Scientist: The target is a DUF5678 domain-containing protein, or possibly one domain of it, and the binder is a nanobody.

Target sequence: MAELLTRELKTYEDNFESLVGIYEGKFVVIHGDRVLGSFDSQSDAITWGYREIGNVPFLVKQVNKIEAPLSFVSNLLGV

Starting nanobody: EVQLVESGGGVVQPGGSLRLSCVASRINEELNYMAWYRQTPGNQRDWLATIFEIGIKDYADSVKGRFTVSRDNAKNTVYLQMNSLRPEDTALYYCRDGSTNYWGQGTLVTVSS

The predicted pose of the binder on its target:
């Protein structure tokens, strides 16, 4: 399966230590090289992303100390 | 690598105000999101506030309404405006870029009557 949002996933990895220290369990929105916000729920993050960034690819990622490998497969919504 | 220098700390009376600055220098990347922390001796650093590049701000409950974070991208500077200061705000204050594992020396704020 082609990996979508490779740039945004790298941005998440580059900021992981800080994000996990603050936002564990929260959902971050990432577009390009930038972490744009943090939200209490996936639905809030997705809604905000479409409203503020628009119809472009962006990553909604839950911040976890231990990543569940199956949760990253090709999803904009973090399923 | 991002190098961050905090400044603006000092001694202030309860109820007073202080503005801290965090200047980013010698970086190969744009500032992403920035966060302020504080630490008292023997304790972990407590998160206080975050400012994201697009301008979203987030605050710990303990400082919400009293502290305001802002940024000036032209100067690579983030500010923490601290109002209505209390003795329990006495601490060493640090800023952090999201991508760094490094903590500088911080800037000391003392609130005492």
């Amino acid at each position: 399966m082609a990996e979508l949002l490779t740039r945004e996933l790298k941005t998440y990895e580059d900021n992981f230590e800080s994000l996990v220290g603050i936002y564990e369990g929260k959902f971050v929105v990432i577009h390009g090289d930038r972490v744009l916000g943090s939200f209490d729920s996936q639905s809030d993050a997705i809604t905000w992303g479409y409203r503020e960034i628009g119809n472009v690819p962006f990553l909604v990622k839950q911040v976890n100390k231990i990543e569940a490998p199956l949760s990253f497969v090709s999803n904009l919504l973090g399923v | 690598e991002v190098q961050l220098v905090e400044s603006g700390g000092g001694v202030v009376q309860p109820g007073g105000s202080l503005r801290l600055s965090c200047v980013a220098s010698r970086i190969n990347e744009e500032l992403n999101y920035m966060a302020w922390y504080r630490q008292t001796p023997g304790n972990q650093r407590d998160w206080l506030a975050t400012i994201f590049e697009i301008g979203i701000k987030d605050y710990a409950d303990s400082v919400k309404g009293r502290f305001t974070v802002s940024r000036d991208n032209a100067k690579n500077t983030v500010y923490l405006q601290m109002n209505s200061l209390r003795p329990e705000d006495t601490a060493l204050y640090y800023c952090r870029d999201g991508s760094t594992n490094y903590w500088g020396q911080g800037t000391l704020v003392t609130v005492s009557s």

Where do they meet?

Colleague: Numbering sequentially along each chain, the target's site includes helical residues Asn15, Ser18, Leu19, Ile22 and Trp48, loop residues Tyr23 and Asp33, and a strand from Arg34 to Ser38. Every structure and binding effect here is computed, not measured.

Scientist: Each round mutates the template, the best design so far. First is Phe52 to Tyr in the binder's CDR2, where the ring rests on the target's Tyr23, Val35, Leu36 and Gly37. Would the complex be more or less stable?

Colleague: Less stable, by prediction. No reliable pose emerges, but the added hydroxyl may fit poorly against this largely nonpolar patch.

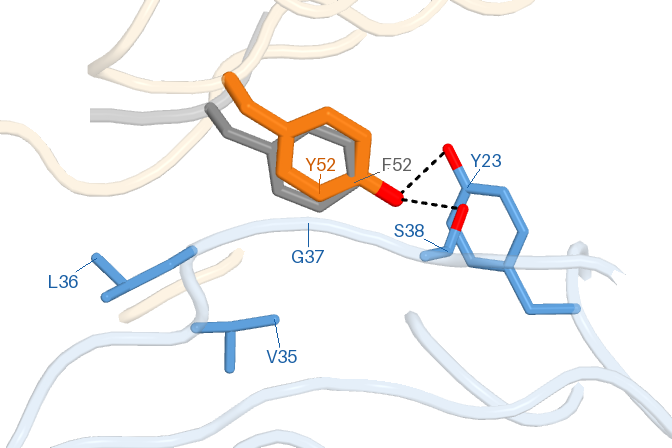
Phe52 to Tyr near Tyr23 and Val35, with the old side chain gray, the new one orange and target residues blue. Throughout, dashed lines are the polar contacts of just the one model drawn; the description keeps to bonds found in a majority of the models.

Scientist: Next, Phe52 to His on that patch, with CDR3's Ser99 to Gln, where serine grazes the target's Asp14 and Asn15. Your estimate?

Colleague: They likely impair binding, and the pose is uncertain. Histidine is smaller and more polar than phenylalanine, though either mutation could be responsible.

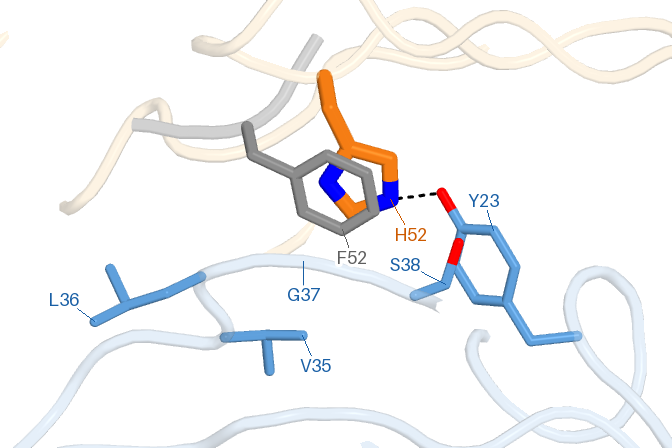
Phe52 to His beside the target's Tyr23, Val35 and Leu36.

Scientist: CDR2's Glu53 lies against the target's Arg34 in a salt bridge. How would you label Glu53 to Asp?

Colleague: Neutral in the prediction, so the template stays. Aspartate keeps both contacts, suggesting that either acid can reach. The binder's Asn32 gains a hydrogen bond to the target's Asn15 but loses Asp33 and Arg34.

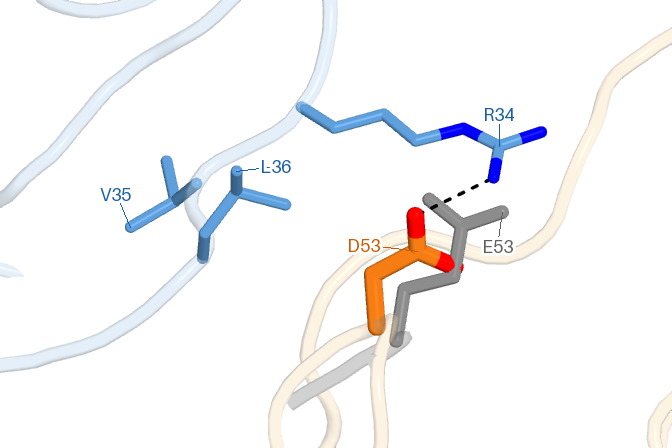
Glu53 to Asp beside the target's Arg34.

Scientist: Briefly, Phe52 to Leu, replacing the ring on Tyr23 and the target's strand?

Colleague: It impairs predicted binding, leaving no trustworthy pose. Leucine is hydrophobic too, so the flat ring's shape probably matters.

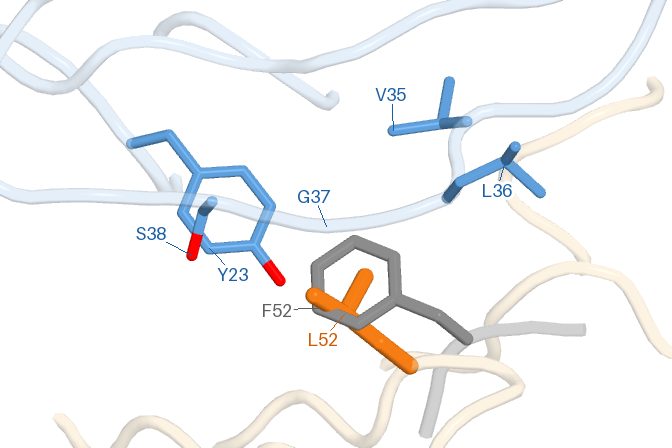
Phe52 to Leu near the target's Tyr23, Val35 and Gly37.

Scientist: Suppose Phe52 to Ser goes in there, with CDR3's Asp97 to Lys, at a position lacking steady target contact. More stable or less?

Colleague: The model says less stable, with no dependable pose. Serine would leave the patch uncovered, but the charge reversal may also contribute.

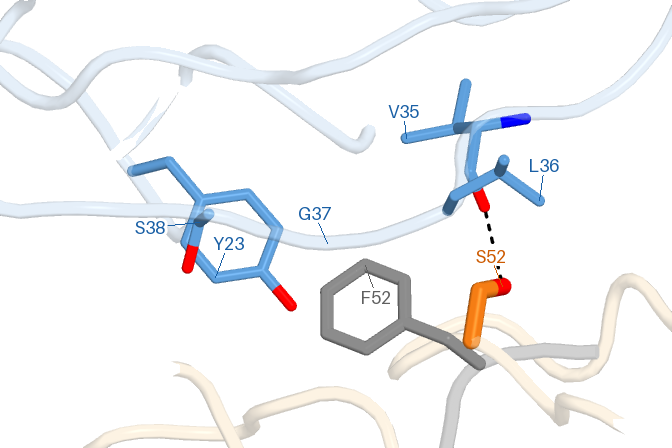
Phe52 to Ser near the target's Tyr23, Val35 and Leu36.

Scientist: Now Tyr33 to Thr, Phe52 to Trp and Gly98 to His. Besides Phe52's patch, this involves CDR1's Tyr33, which contacts the target's Asn15, Leu19 and Val35 and hydrogen-bonds to Ser18 and Leu19's backbone. CDR3's Gly98 brushes Asp14, Asn15 and Ser18. What do you expect?

Colleague: Binding is likely impaired, and the placement is unclear. Threonine may lose tyrosine's reach and tryptophan may crowd the patch, but the effects are inseparable.

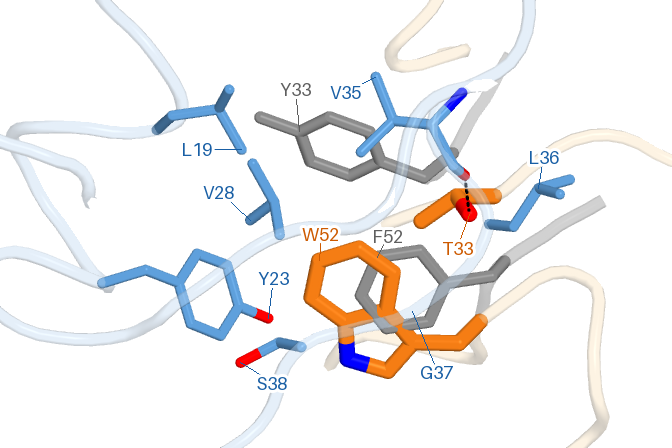
Phe52 to Trp and Tyr33 to Thr near the target's Leu19, Tyr23 and Val35.

Scientist: What label fits Phe52 to Asn, on the same patch, with CDR2's Ile56 to Trp, where isoleucine touches the target's Trp48?

Colleague: Detrimental, as computed, with no convincing pose. Lost hydrophobic cover at 52 or excess bulk at 56 could explain it.

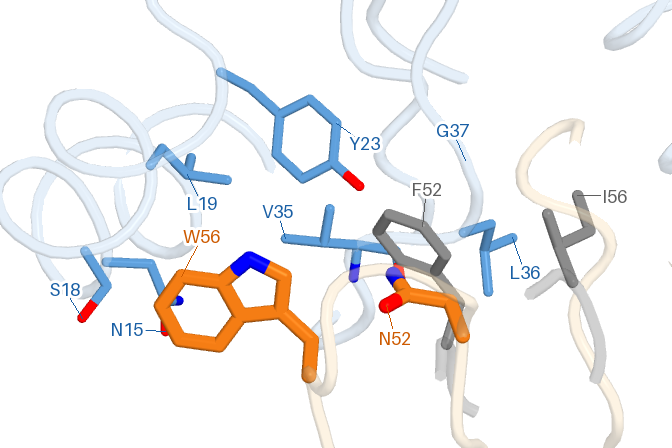
Phe52 to Asn and Ile56 to Trp, with the target's Tyr23, Val35 and Leu36.

Scientist: CDR1's Asn32 touches the target's Arg34 and Val35 and hydrogen-bonds to the backbones of Asp33 and Val35. Asn32 to Glu and binding?

Colleague: Predicted to impair it, with the pose unresolved. Glutamate cannot donate hydrogen bonds as the amide does, and Asp33 might repel it.

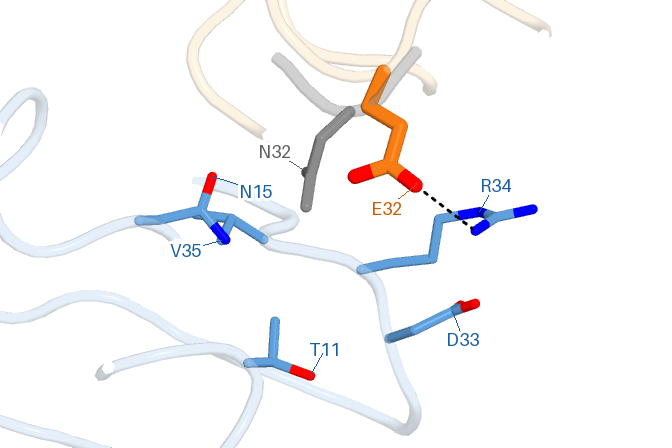
Asn32 to Glu near the target's Asp33, Arg34 and Val35.

Scientist: With Gly98 to Leu, where glycine only skims the target's Asp14, Asn15 and Ser18, how stable is the complex?

Colleague: Far more stable in the model, and this becomes the template. Leu98 nestles against Ser18 and Ile22, and its backbone hydrogen-bonds to Ser18. It probably covers helix surface that glycine leaves bare. The binder's Tyr33 gains a hydrogen bond to Asn15, while Asn32 loses its backbone bonds and Val35 contact.

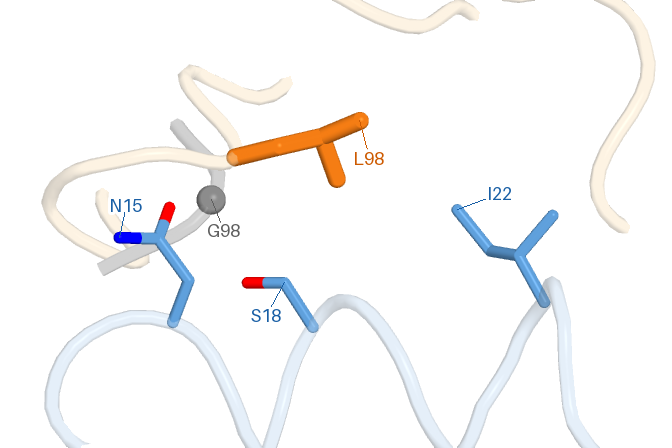
Gly98 to Leu beside the target's Asn15, Ser18 and Ile22.

Scientist: Estimate Leu31 to Val with Tyr33 to His in CDR1. Leu31 grazes the target's Arg34, while Tyr33 bonds to Asn15 and touches Leu19 and Val35.

Colleague: They likely impair binding severely, and no pose is credible. I suspect the loss of tyrosine's larger ring, though it isn't isolated.

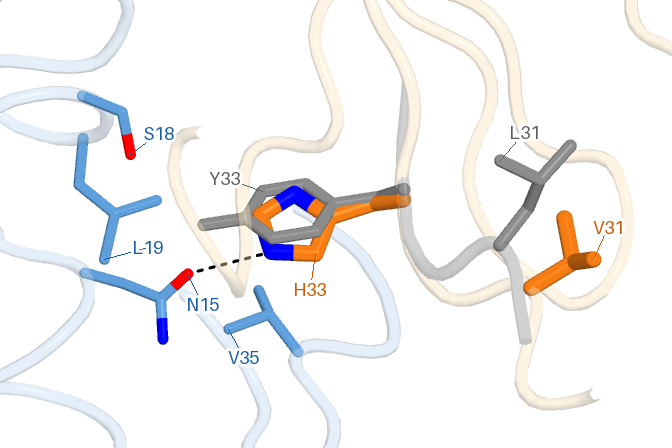
Tyr33 to His and Leu31 to Val, with the target's Asn15, Leu19 and Val35.

Scientist: Your label for Ile54 to Glu with Leu98 to His? CDR2's Ile54 touches the target's Trp48, and Leu98 holds Ser18 and Ile22.

Colleague: Strongly detrimental by prediction, without a reliable pose. Both put polar groups against hydrophobic surface, so either might be costly.

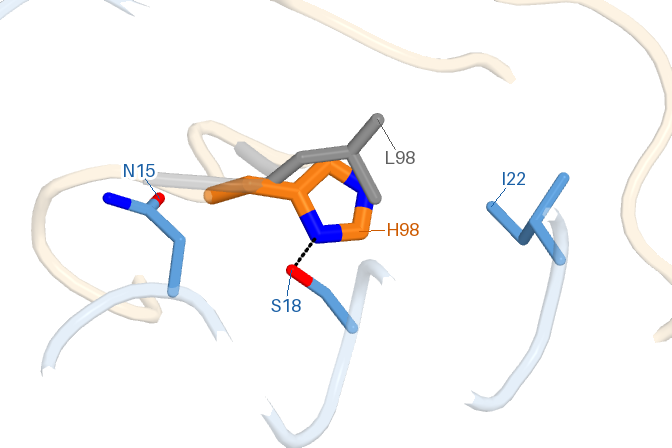
Leu98 to His near the target's Ser18 and Ile22.

Scientist: What about Asn32 to Ser, Phe52 to Leu and Asp58 to Thr? Asn32 now just brushes the target's Arg34, Phe52 covers its patch, and CDR2's Asp58 touches and hydrogen-bonds to Tyr23.

Colleague: Computed binding drops sharply, and the pose is uncertain. Leu52 is already unfavorable alone, and losing the aspartate may compound that.

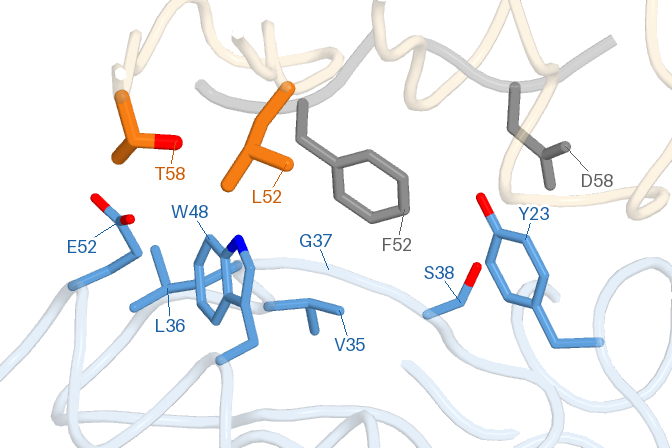
Phe52 to Leu and Asp58 to Thr around the target's Tyr23 and Val35.

Scientist: Would Ile56 to Val with Ser99 to Lys make the complex more or less stable? Ile56 touches the target's Trp48, and Ser99 hardly reaches Asn15.

Colleague: More stable, as modelled, and both enter the template. Val56 keeps Trp48, while Lys99 forms a salt bridge with the target's Asp33 and hydrogen-bonds to its backbone. That pairing plausibly helps, though it isn't tested separately. The binder's Tyr33 loses Leu19.

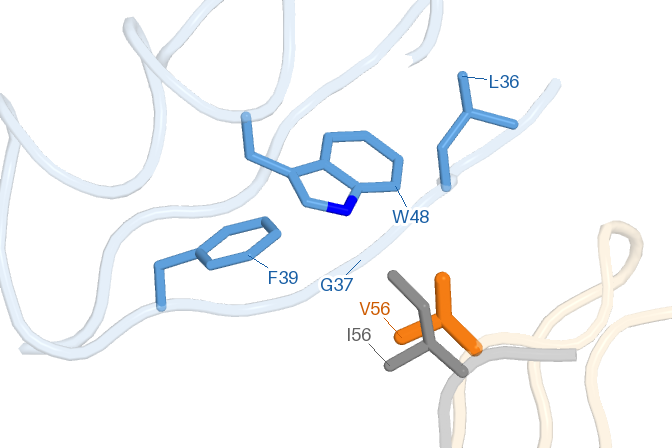
Ile56 to Val near the target's Gly37 and Trp48.

Scientist: Ile54 sits against the target's Leu36 and Trp48 in this template. Your estimate for Ile54 to Leu?

Colleague: It likely maintains binding, and the template is unchanged. Leucine touches the same residues, so similar hydrophobic bulk seems sufficient.

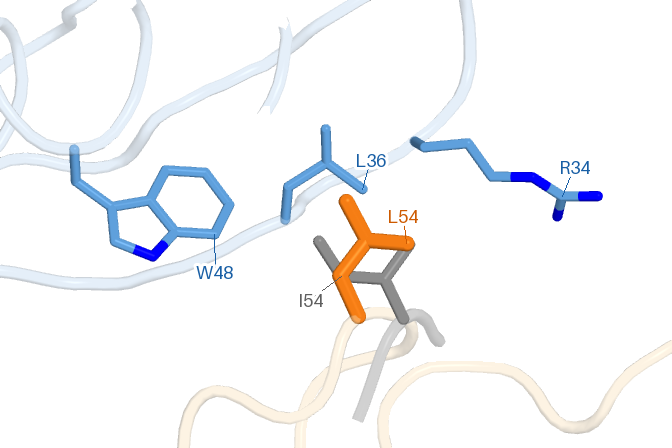
Ile54 to Leu beside the target's Leu36 and Trp48.

Scientist: Label Tyr33 to Ala, Thr50 to Val and Phe52 to Tyr together. Tyr33 contacts the target's Asn15 and Val35, CDR2's Thr50 hydrogen-bonds to Tyr23, and Phe52 covers Tyr23 and the strand.

Colleague: Highly detrimental in the prediction, with no clear pose. Alanine removes a ring, valine removes a hydroxyl, and Tyr52 is unfavorable alone, so all could contribute.

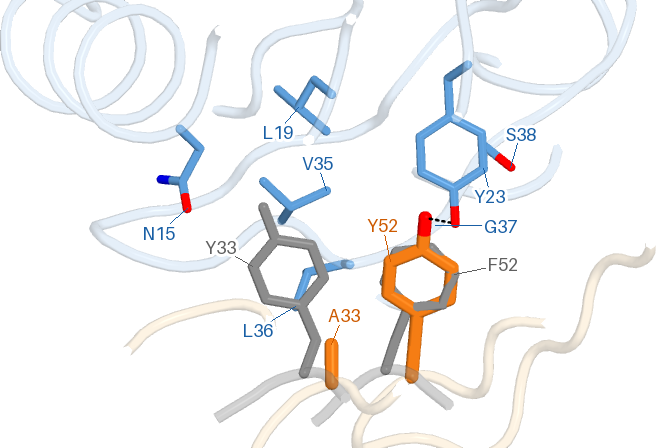
Phe52 to Tyr and Tyr33 to Ala near the target's Asn15, Tyr23 and Val35.

Scientist: And Thr50 to Gln alone, replacing that hydrogen-bond partner of Tyr23?

Colleague: It greatly impairs predicted binding, leaving the pose in doubt. Glutamine can hydrogen-bond too, so the position probably needs threonine's short reach as well as its polarity.

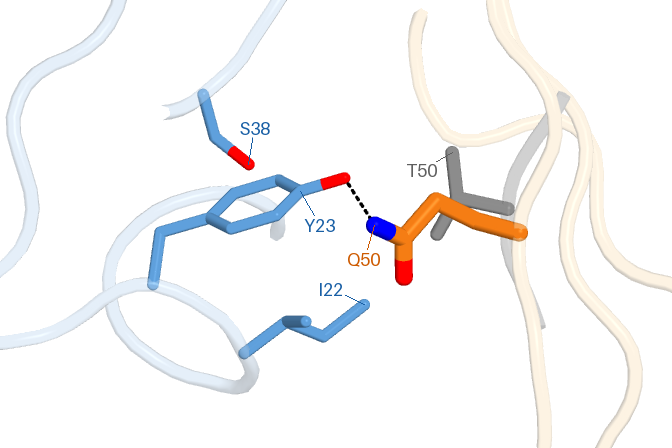
Thr50 to Gln near the target's Ile22 and Tyr23.

Scientist: Neither Asn28 nor Glu30 in CDR1 steadily contacts the target in this template. How stable is the complex with Asn28 to Thr and Glu30 to Arg?

Colleague: More stable by prediction, and both carry forward. Thr28 makes no lasting contact, but Arg30 forms a salt bridge with the target's Asp33 and lies against Arg34. The bridge may outweigh the like charges now close together, Arg30 by Arg34 and the binder's Glu29 by Asp33, but neither mutation is isolated.

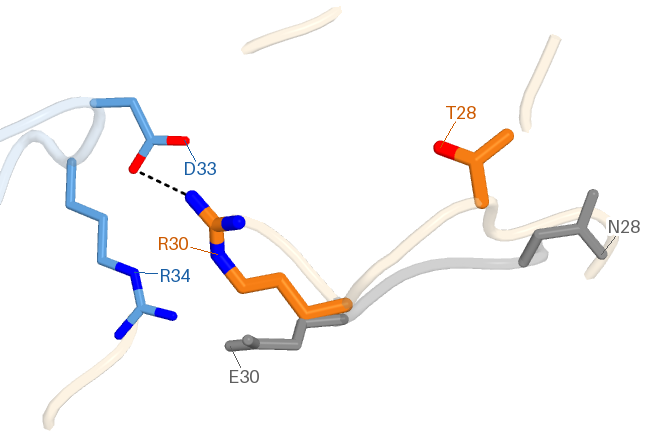
Glu30 to Arg and Asn28 to Thr, with the target's Asp33 and Arg34.

Scientist: Estimate Glu29 to Asp, Asn32 to His and Ile54 to Leu. Glu29 lies near the target's Asp33, Asn32 has no steady contact, and Ile54 now touches only Trp48.

Colleague: They likely improve binding, giving a new template. Asp29 stays near Asp33, His32 makes no firm contact, and Leu54 touches Leu36 instead of Trp48. These contacts don't explain the gain, especially as Leu54 alone is neutral on an earlier template.

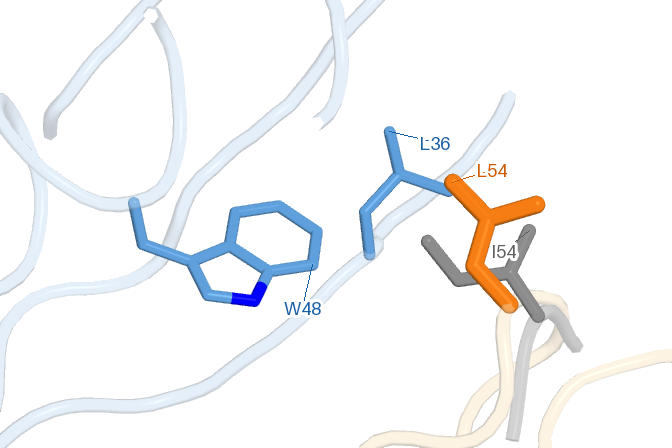
Ile54 to Leu near the target's Leu36 and Trp48.

Scientist: What label for Leu98 to Phe, where leucine packs against the target's Ser18 and Ile22 and its backbone bonds to Ser18?

Colleague: Strongly detrimental, as computed. Phenylalanine still touches both but loses the backbone bond. The binder also loses hydrogen bonds from Asp58 to Tyr23, Lys99 to Asp33's backbone and Asn101 to Glu17, despite new packing by Leu54 on Trp48 and Asp58 on Tyr23. The larger ring probably nudges the interface out of alignment.

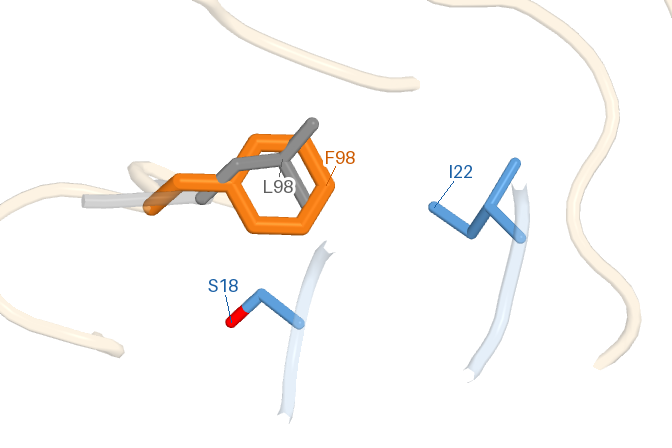
Leu98 to Phe beside the target's Ser18 and Ile22.

Scientist: Which design comes out best overall?

Colleague: The template carrying Thr28, Asp29, Arg30, His32, Leu54, Val56, Leu98 and Lys99. Its predicted binding is far better than the start's, and its modelled interface is confident.

Final sequence: EVQLVESGGGVVQPGGSLRLSCVASRITDRLHYMAWYRQTPGNQRDWLATIFELGVKDYADSVKGRFTVSRDNAKNTVYLQMNSLRPEDTALYYCRDLKTNYWGQGTLVTVSS

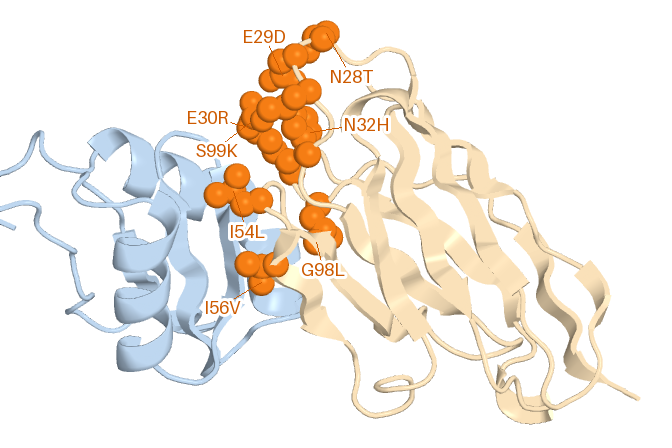
The final complex, with the target pale blue, the binder pale orange and side chains differing from the start as orange spheres.

Scientist: So what does this target want from a binder?

Colleague: The predictions favor Phe52 on the target's Tyr23 and strand, with Thr50 and Asp58 hydrogen-bonding to Tyr23. They favor leucine at 98 against Ser18 and Ile22, the clearest single gain. The binder's Tyr33 on Asn15 and Val35 seems worth keeping, though it only changes alongside other mutations.

Around that core, they favor medium-sized aliphatic residues at 54 and 56 near Leu36 and Trp48, and either acid at 53 for Arg34. Positive side chains at 30 and 99 pair with the target's Asp33, each arriving with another mutation. The predictions argue against replacing Phe52, lengthening Thr50 to glutamine, or putting glutamate at 32 or an aromatic ring at 98.